Fitting an antibody to a helix of an XRE family regulator

A helix on a protein's surface offers a binder an awkward mixture of small side chains, greasy ones and charges, with most of its backbone hydrogen bonds already satisfied. The binder must fit this ridge closely without burying polar groups that find no partner. Here the target is a DNA-binding XRE family transcriptional regulator from an unclassified Frondihabitans, possibly just one domain of it, and the binder is an antibody Fv. All structures and binding changes are a computational model's predictions, not observations.

Target: MTATNEPNLDALRGATVSLRVARGLSVDDLHTRSGIARSMLFRIENGSATGSLVTWFRIAQALEVPLSDLVQHLESPR

Starting design: VH: EVQLVQSGAEVKKPGESLKISCKGSGYISDWELIGWVRQMPGKGLEWMGIILPPLSATRYSPSFQGQVTISADKSISTAYLQWSSLKASDTAMYYCARAEFRDDLLLFIIWGQGTMVTVSS VL: DIQMTQSPSTLSASVGDRVTITCRASQSVGDLLAWYQQRPGKAPKLLIYKVGILDSGVPSRFSGSGSGTEFTLTISSLQPDDFATYYCQHYYGKNPVITFGQGTKVEIK

A model of the two together, with the target as the first chain:
Amino acid sequence: MTATNEPNLDALRGATVSLRVARGLSVDDLHTRSGIARSMLFRIENGSATGSLVTWFRIAQALEVPLSDLVQHLESPR
Amino acid sequence: EVQLVQSGAEVKKPGESLKISCKGSGYISDWELIGWVRQMPGKGLEWMGIILPPLSATRYSPSFQGQVTISADKSISTAYLQWSSLKASDTAMYYCARAEFRDDLLLFIIWGQGTMVTVSS
Amino acid sequence: DIQMTQSPSTLSASVGDRVTITCRASQSVGDLLAWYQQRPGKAPKLLIYKVGILDSGVPSRFSGSGSGTEFTLTISSLQPDDFATYYCQHYYGKNPVITFGQGTKVEIK
């Protein structure tokens, strides 16, 4: 195995926050739609929690996009 | 690294339609917000709305909801601001700006040069 | 809806002067406040965000302070390039509306 790049969690979080903002949703709105605790959503957005695959699936559903639209950003350069 | 270049000045009559543009290098292919800001002559800055171009997801300021249309064409890295029927009160400078969410603030970090729109009989 | 009110609306100053501009929010905004500079005929430029964090390339003569409802932008020694209009800006996830102050014009005395 050759060396691999680290996943770009900042790009994933950035895209997620940008989409939430563009849709006019607060973190509380996202909590209501997703069922994810507000504290967990805050920690995901600020980088203090990574989030499980199930968590990201629920976030994607709450934002009305396929999970693939969000997780593609893990492979962004930088 | 990113520049935003806006379309040229416009002189229009009340009732006419108008679509002004904001073209940038690479920003349409990225998941970054583009905002529009109005500045009436001699007045301050007013946020009009934002768009996330890949999904055409838009959010308008309450003051501008229903007054303008914000759109994007990512194939040519361009965002648009559009009126279906201009009024004299639409006379203003219009800026586009790349927005970034940083430390819980939405910040306008890169600005276009502005497009002056003059609406008069 | 949060309103941002700046004072003074206009001030006259000379090169080398210490200048202080105030921004007052109608409700507490915590530390979620930014400042922009707009030189005559130019687009605005980000100066300061989160009350006191200078954007890249902003000279150290610029500083910001405050919290809650009262904020100040200070220019410690005014330079020729600093004659401009300054705007405070608020955005907060709880209220997803971007709001600018009305501006403070710094003119040459």
């Amino acid at each position: 195995m050759t060396a691999t790049n680290e996943p770009n969690l900042d790009a994933l979080r950035g895209a997620t926050v940008s989409l939430r903002v563009a849709r006019g949703l607060s973190v509380d709105d996202l909590h209501t739609r997703s069922g994810i605790a507000r504290s967990m959503l805050f920690r995901i957005e600020n980088g203090s929690a990574t989030g499980s695959l199930v968590t990201w699936f629920r976030i994607a559903q709450a934002l009305e996009v396929p999970l693939s639209d969000l997780v593609q950003h893990l492979e962004s350069p930088r | 690294e990113v520049q935003l270049v806006q379309s040229g000045a416009e002189v229009k009559k009340p009732g006419e339609s108008l679509k002004i543009s904001c073209k940038g290098s690479g920003y349409i292919s990225d998941w970054e917000l583009i905002g529009w800001v109005r500045q009436m002559p001699g007045k301050g800055l007013e946020w009009m709305g934002i768009i996330l171009p890949p999904l055409s997801a838009t959010r308008y300021s309450p003051s501008f909801q229903g007054q303008v249309t914000i759109s994007a064409d990512k194939s040519i890295s361009t965002a648009y601001l559009q009126w279906s029927s201009l009024k004299a009160s639409d006379t203003a400078m219009y800026y586009c700006a790349r927005a970034e969410f940083r430390d819980d603030l939405l910040l306008f970090i890169i600005w276009g040069q502005g497009t002056m729109v003059t609406v008069s009989s | 809806d949060i309103q941002m009110t700046q004072s003074p609306s206009t001030l006259s100053a000379s090169v080398g002067d210490r200048v202080t501009i105030t921004c007052r929010a109608s409700q507490s905004v915590g530390d979620l406040l930014a400042w922009y500079q707009q030189r005559p005929g130019k687009a605005p430029k980000l100066l300061i965000y989160k009350v006191g964090i200078l954007d890249s390339g902003v000279p150290s003569r610029f500083s910001g302070s405050g919290s809650g409802t009262e904020f100040t932008l200070t220019i410690s020694s005014l330079q020729p390039d600093d004659f401009a209009t300054y705007y405070c800006q608020h955005y907060y996830g709880k209220n997803p509306v971007i709001t600018f102050g009305q501006g403070t014009k710094v003119e040459i005395k």

Numbering is sequential along each chain, rather than by an antibody scheme. Binder residues carry a VH or VL label, and unlabelled ones belong to the target. The site centres on the helical stretch from A15 to R23 and the loop after it, with helical D69 and H73 alongside. The starting design is the first running best.

The first variant is VH L33→H/F101→Y. VH L33, in CDR-H1, lies against S18, V21 and A22, while VH F101, in CDR-H3, covers V17 and V21. The pair is likely a large setback. The model cannot place the variant reliably, so there are no new contacts to read. Both mutations bring polar groups toward V21, which may be costly, but their effects cannot be separated.

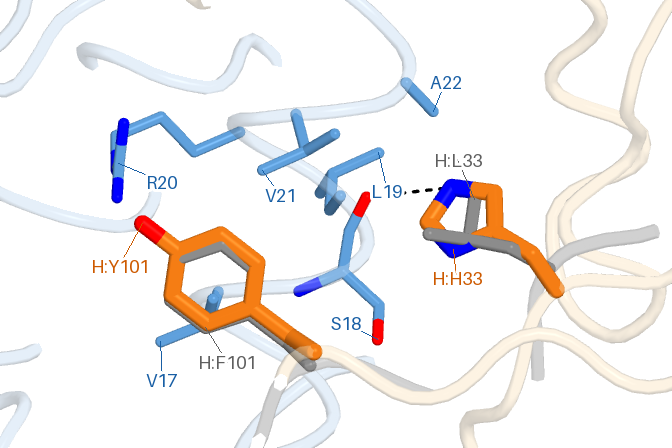
VH L33→H/F101→Y near V17, S18, V21 and A22, with old side chains gray, new ones orange and target residues blue. Only one of the repeated predictions is pictured each time, with dashes for its possible hydrogen bonds; some don't hold up in repeat predictions, and the text doesn't count them.

Next comes VH L52→H/A57→T, both in CDR-H2. The leucine rests on S18 and L19, and the alanine grazes L19, A22 and R23. The mutations leave the antibody a weaker predicted binder. No dependable structure emerges, though added polarity beside L19 is a plausible cause.

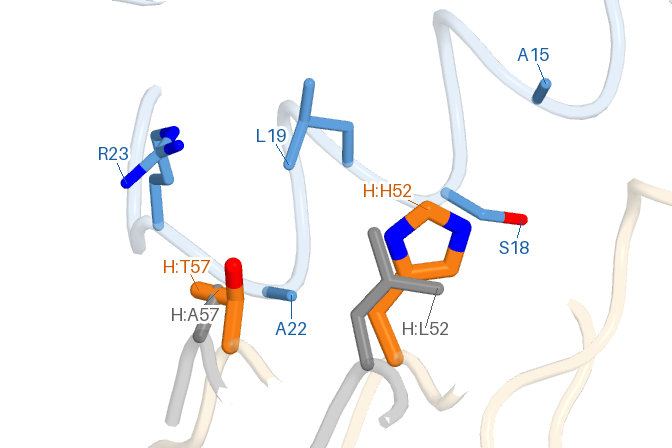
VH L52→H/A57→T near S18, L19, A22 and R23.

VH L33→W/R59→H replaces the leucine over S18, V21 and A22 and a CDR-H2 arginine that lies along A22 and G24. When they are introduced into the running best, predicted binding is greatly weakened. The docking is uncertain. Tryptophan may be too bulky so close to the helix, and histidine lacks arginine's reach; either could be responsible.

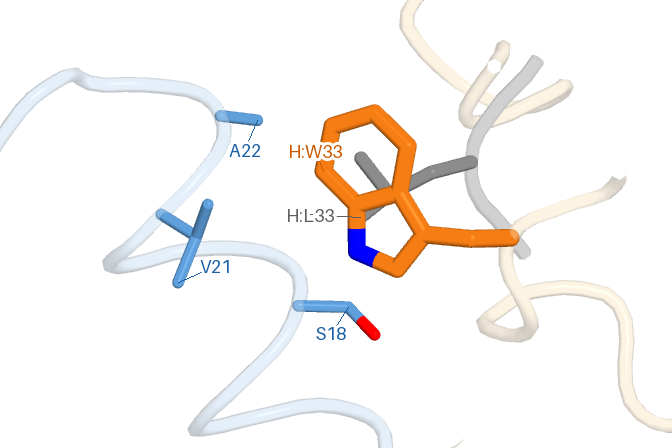
VH L33→W beside S18, V21 and A22.

VH L106→T changes a CDR-H3 leucine that only brushes V21. For this variant, the interface is predicted to bind far worse, with no trustworthy placement. So light a contact does not explain so large a loss. The leucine may also support its own loop or the neighbouring hydrophobic side chains, a job that short, polar threonine would do poorly.

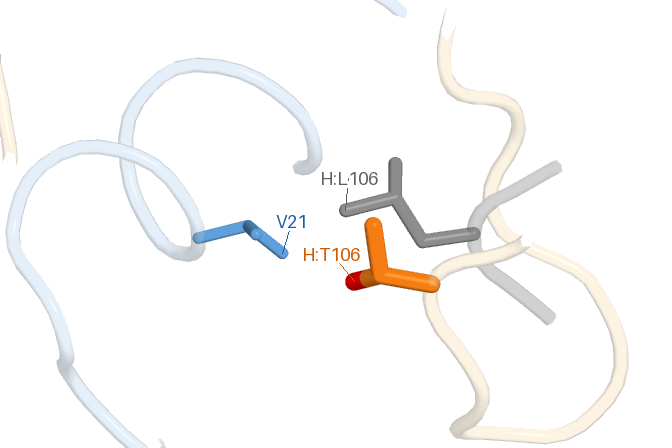
VH L106→T beside V21.

VH R59→K with VL Y91→K alters the arginine along A22 and G24 and a CDR-L3 tyrosine at the fringe of V21. Grafting them onto the running best greatly loosens its predicted grip, and the complex is poorly defined. Lysine keeps arginine's charge but loses its flat hydrogen-bonding head, while at VL 91 it trades a ring for a charge near a valine. Either could hurt.

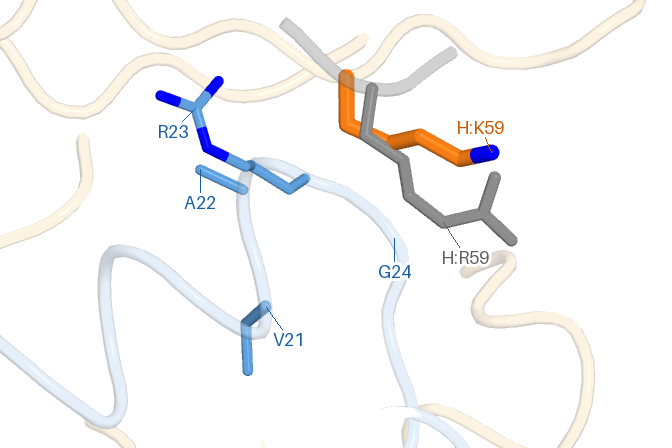
VH R59→K near V21, A22, R23 and G24.

VH W31→S removes a CDR-H1 indole that spans A15, L19, D69 and H73. Provided this mutation is present, the binder's hold is expected to loosen. The serine touches G14 and A15 and makes a backbone hydrogen bond with S18, but it does not reach L19, D69 or H73. That bond apparently cannot repay the loss of a broad ring bridging separate parts of the target.

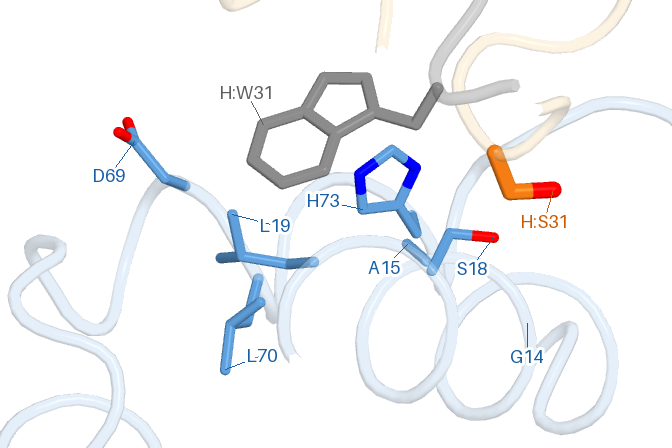
VH W31→S among G14, A15, S18, L19, D69 and H73.

VH L33→S/F101→W again changes the leucine on S18, V21 and A22 and the phenylalanine on V17 and V21. The combination is likely a major setback, and its position on the target is unresolved. Serine could leave a cavity and tryptophan could crowd the valines. Extra bulk in one place need not make up for a gap in another.

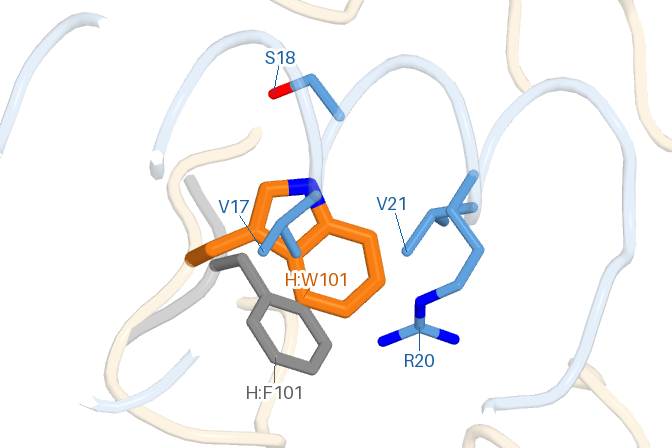
VH F101→W, laid onto the earlier design's pose, near V17, S18, R20 and V21.

In VH T58→S/D104→H, the threonine just skims A22 and the aspartate has no lasting contact with the target. The pair leaves the antibody about an equally good binder in the prediction, and the running best stays as it is. Serine skims A22 much as before, while histidine reaches F42. A new contact at the rim evidently need not bring a net gain.

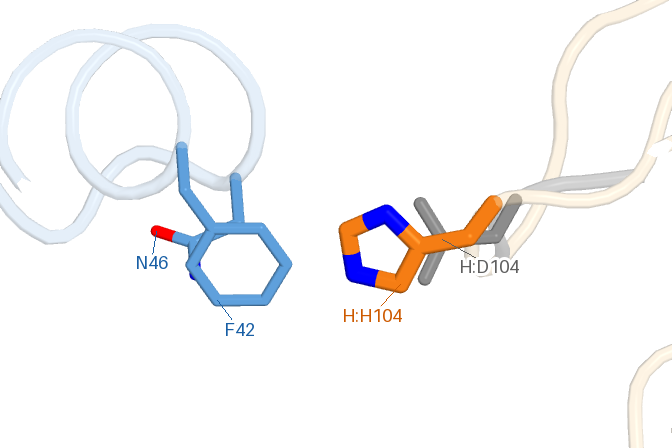
VH D104→H near F42 and N46.

VL G93→D gives a side chain to a CDR-L3 glycine that makes only glancing contact with S26. When it is introduced into the running best, predicted binding is improved. The aspartate forms a salt bridge with R20, the likely source of the gain, since it pairs an opposite charge without giving up a hydrophobic side chain. This variant becomes the running best, and VL D93 is carried forward.

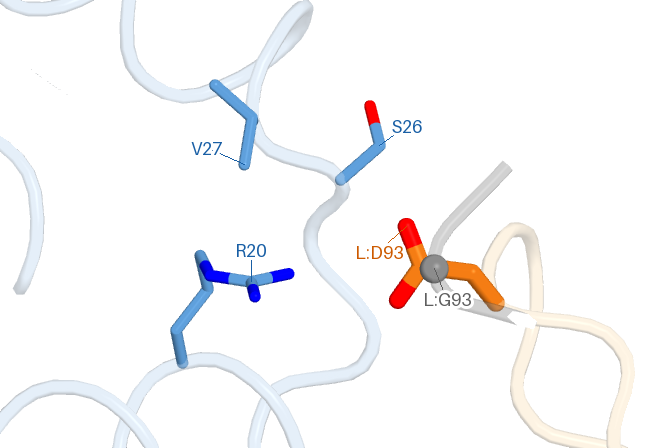
VL G93→D near R20, S26 and V27.

VH L33→I/L52→V changes the leucines that share S18, the first also covering V21 and A22 and the second L19. For this variant, the modelled interface binds far worse, and no reliable arrangement is found. Both replacements are hydrophobic, but they branch closer to the backbone, and valine is shorter. Shape therefore seems to matter at one or both positions.

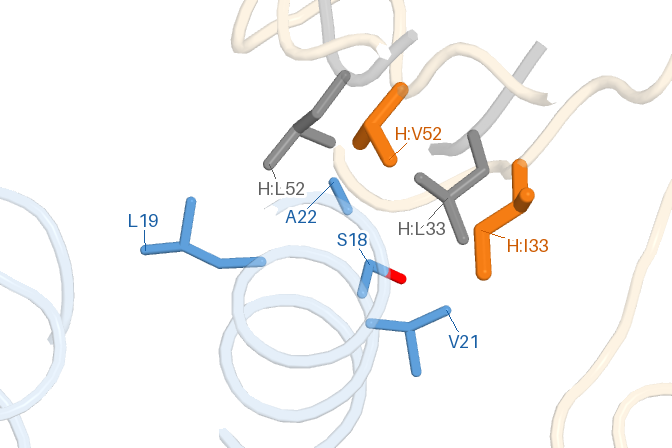
VH L33→I/L52→V near S18, L19, V21 and A22.

VH L33→Q/F101→Q puts amides in place of the leucine over S18, V21 and A22 and the ring over V17 and V21. Grafting them onto the running best sharply loosens its computed grip. The model settles on no convincing complex. An amide pressed against a valine would shed water without gaining a hydrogen bond, which could penalize either mutation.

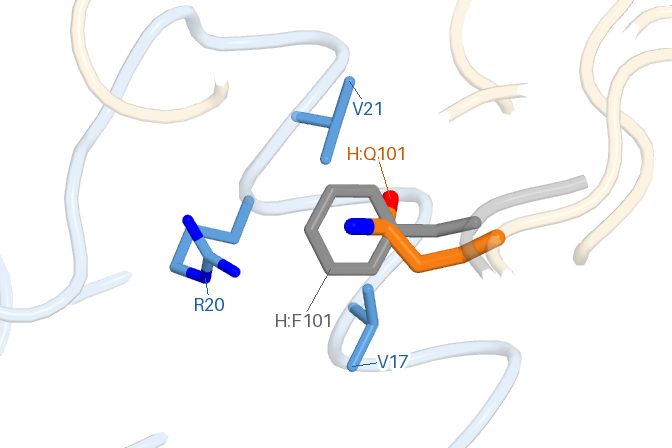
VH F101→Q, laid onto the earlier design's pose, near V17, R20 and V21.

Next is VH W31→K with VL Y91→I. In the running best, the tryptophan covers A15, L19, D69 and H73 and also hydrogen bonds to H73, while the tyrosine lightly meets V21. With both mutations present, the binder's hold is predicted to loosen greatly, and its placement is in doubt. Losing the indole probably contributes, as it seemed to with serine, but the tyrosine's share is unknown.

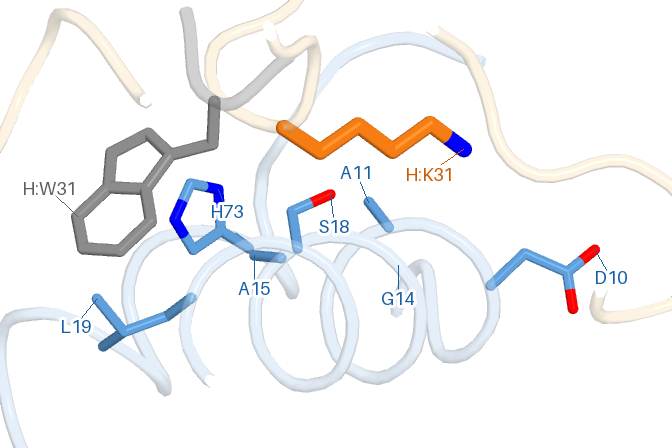
VH W31→K near A15, S18, L19 and H73.

VH T58→P with VL P96→L changes a threonine at the edge of A22 and a CDR-L3 proline resting on G24. This is likely a setback. The new proline makes no steady contact, and the leucine spreads over V21, G24 and L25. VH L52 gains A22 and VH L55 gains R23, but VH L101's position, here still phenylalanine, loses V21, as does VH L106. Moving prolines can reshape loops, and the shifted fit may cost more around V21 than it gains elsewhere.

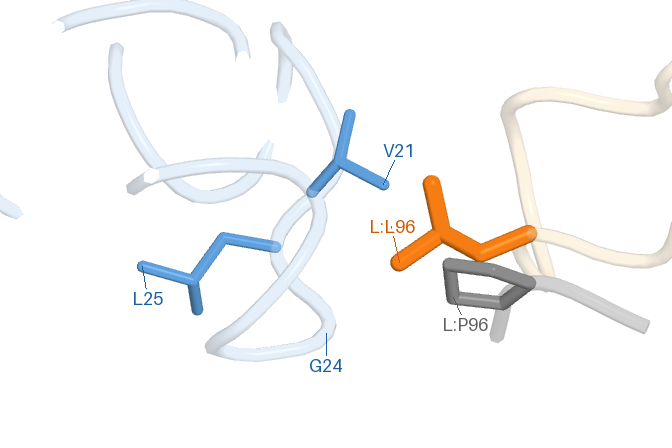
VL P96→L near V21, G24 and L25.

VH R59→W replaces the arginine, which in the running best lies against G24. It leaves the antibody a weaker binder in the model. The tryptophan contacts R23 and G24, but VH W31 loses touch with D69. The rigid ring may nudge the binder out of position, with the cost appearing at the other end of the site.

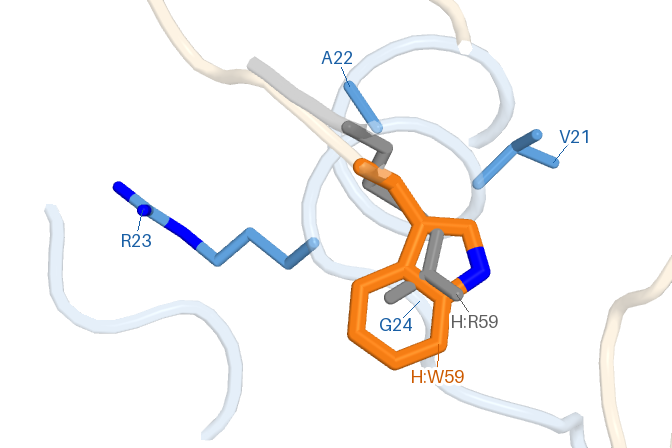
VH R59→W near V21, A22, R23 and G24.

VH L33→W/L55→N changes the leucine on S18, V21 and A22 and a CDR-H2 leucine on L19. When they are introduced into the running best, computed binding is severely weakened, with no dependable structure. Every variant that replaces VH L33 has fared very badly, which suggests a closely fitted leucine, although each carries a second mutation.

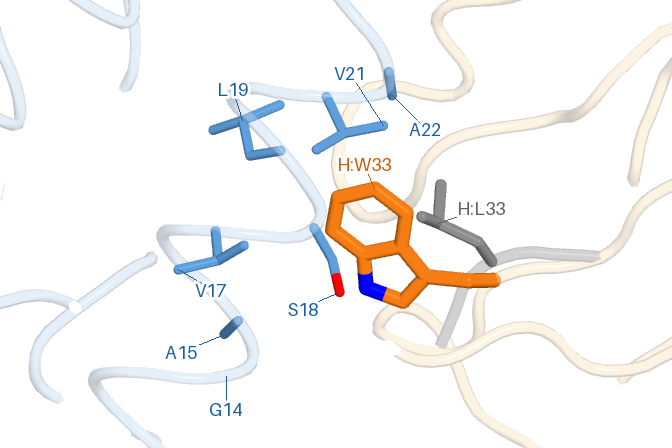
VH L33→W, laid onto the earlier design's pose, near V17, S18, V21 and A22.

VH D104→N with VL Y92→D changes two residues that have no steady contact with the target. For this variant, the interface is predicted to bind better. Neither new side chain settles against the target, but VH R59 gains a hydrogen bond to the backbone of V21. Direct contacts do not explain the result; a subtle change in loop shape or charge distribution might. Both mutations pass into the new running best, with neither singled out for credit.

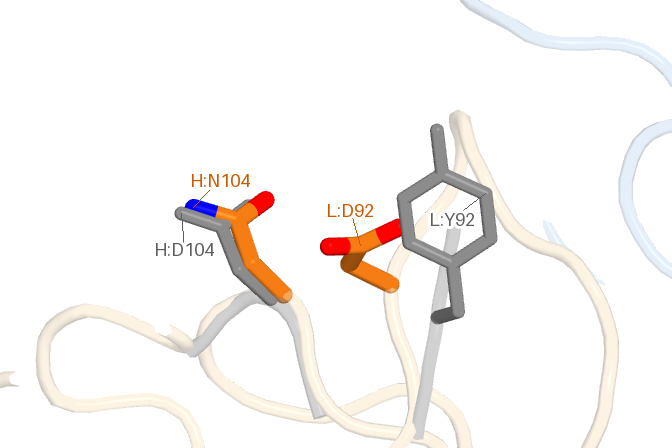
VH D104→N with VL Y92→D, with no target residue close enough to be drawn.

VH A57→L/F101→L changes the alanine that grazes L19, A22 and R23 and the phenylalanine over V17 and V21. Grafting the pair onto the running best improves its predicted grip. VH L57 lies against A22 and R23, VH L101 keeps both valines covered, and VH L55 loses L19. The longer side chain at VH 57 may fill spare room, while leucine at VH 101 preserves a nonpolar surface. Their shares cannot be separated, and both are carried forward in the running best.

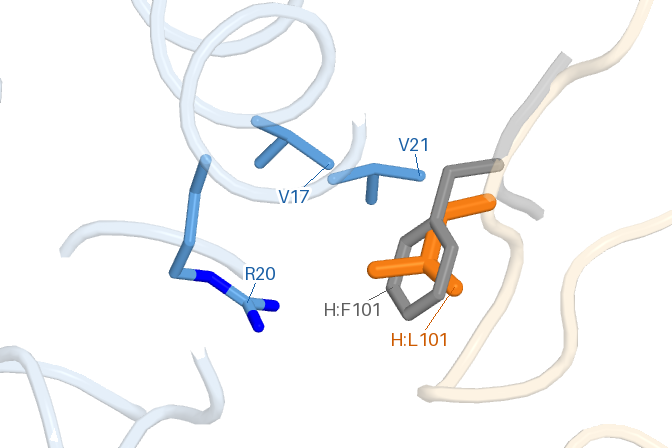
VH F101→L near V17, R20 and V21.

VH L52→H, this time alone, replaces a leucine that now touches S18, L19 and A22. Provided it is present, the binder's hold is expected to loosen. Histidine meets the same residues, but VH W31 loses L19 and D69, and VH I50 loses V21. The flat, polar ring seems to disturb its neighbours' fit, which may also explain the earlier loss with VH L52→H/A57→T.

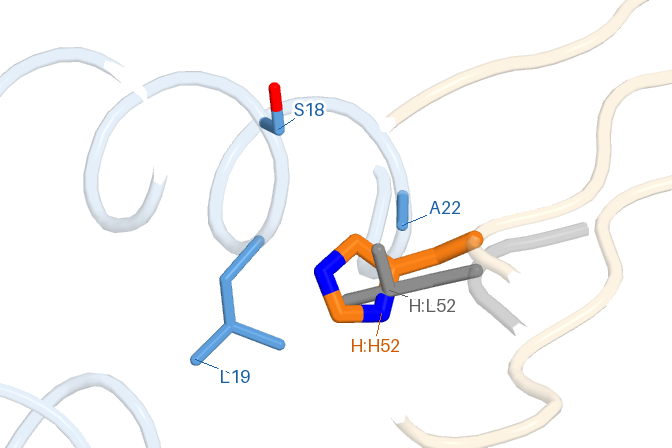
VH L52→H near S18, L19 and A22.

The overall best design carries VH A57→L/F101→L/D104→N and VL Y92→D/G93→D. It is predicted to bind far better than the starting design, and its interface is modelled with confidence.

Final design: VH: EVQLVQSGAEVKKPGESLKISCKGSGYISDWELIGWVRQMPGKGLEWMGIILPPLSLTRYSPSFQGQVTISADKSISTAYLQWSSLKASDTAMYYCARAELRDNLLLFIIWGQGTMVTVSS VL: DIQMTQSPSTLSASVGDRVTITCRASQSVGDLLAWYQQRPGKAPKLLIYKVGILDSGVPSRFSGSGSGTEFTLTISSLQPDDFATYYCQHYDDKNPVITFGQGTKVEIK

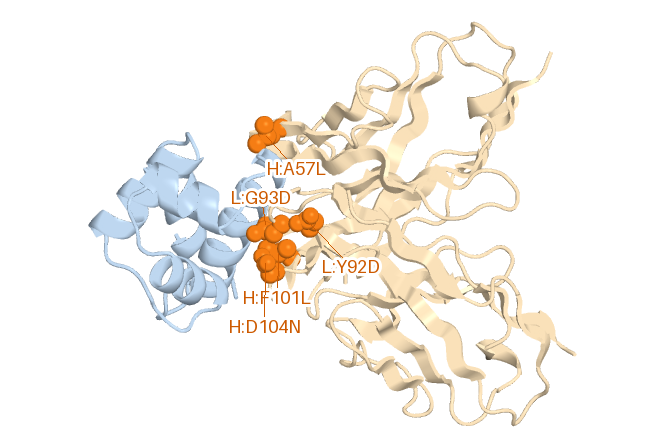
The whole final complex, with the target pale blue, the binder pale orange and side chains that differ from the start as orange spheres.

The predictions favor a close-fitting hydrophobic cover for the helix. VH L33, I50, L101 and L106 surround V21, VH L52 lies over S18, L19 and A22, and VH L57 extends the cover to R23. Leucine suits this surface, with the most direct evidence at VH 52 and 106, where single mutations test it. At one end, the model prefers a broad aromatic, VH W31, reaching from A15 and L19 to D69 and H73.

At the other end, it favors polar groups with definite partners. VL D93 pairs with R20 and, in the final design, also touches S26 and hydrogen bonds to the backbone of V27. VH R59 bonds to the backbone of V21 and, like VL P96, rests against G24. The predictions argue against polar replacements in the hydrophobic cover, reshaping VH L33, shrinking VH W31 and putting a bulky ring at VH 59. They also suggest caution with lightly touching residues such as VH L106, and with new contacts that come at the expense of the fit around V21.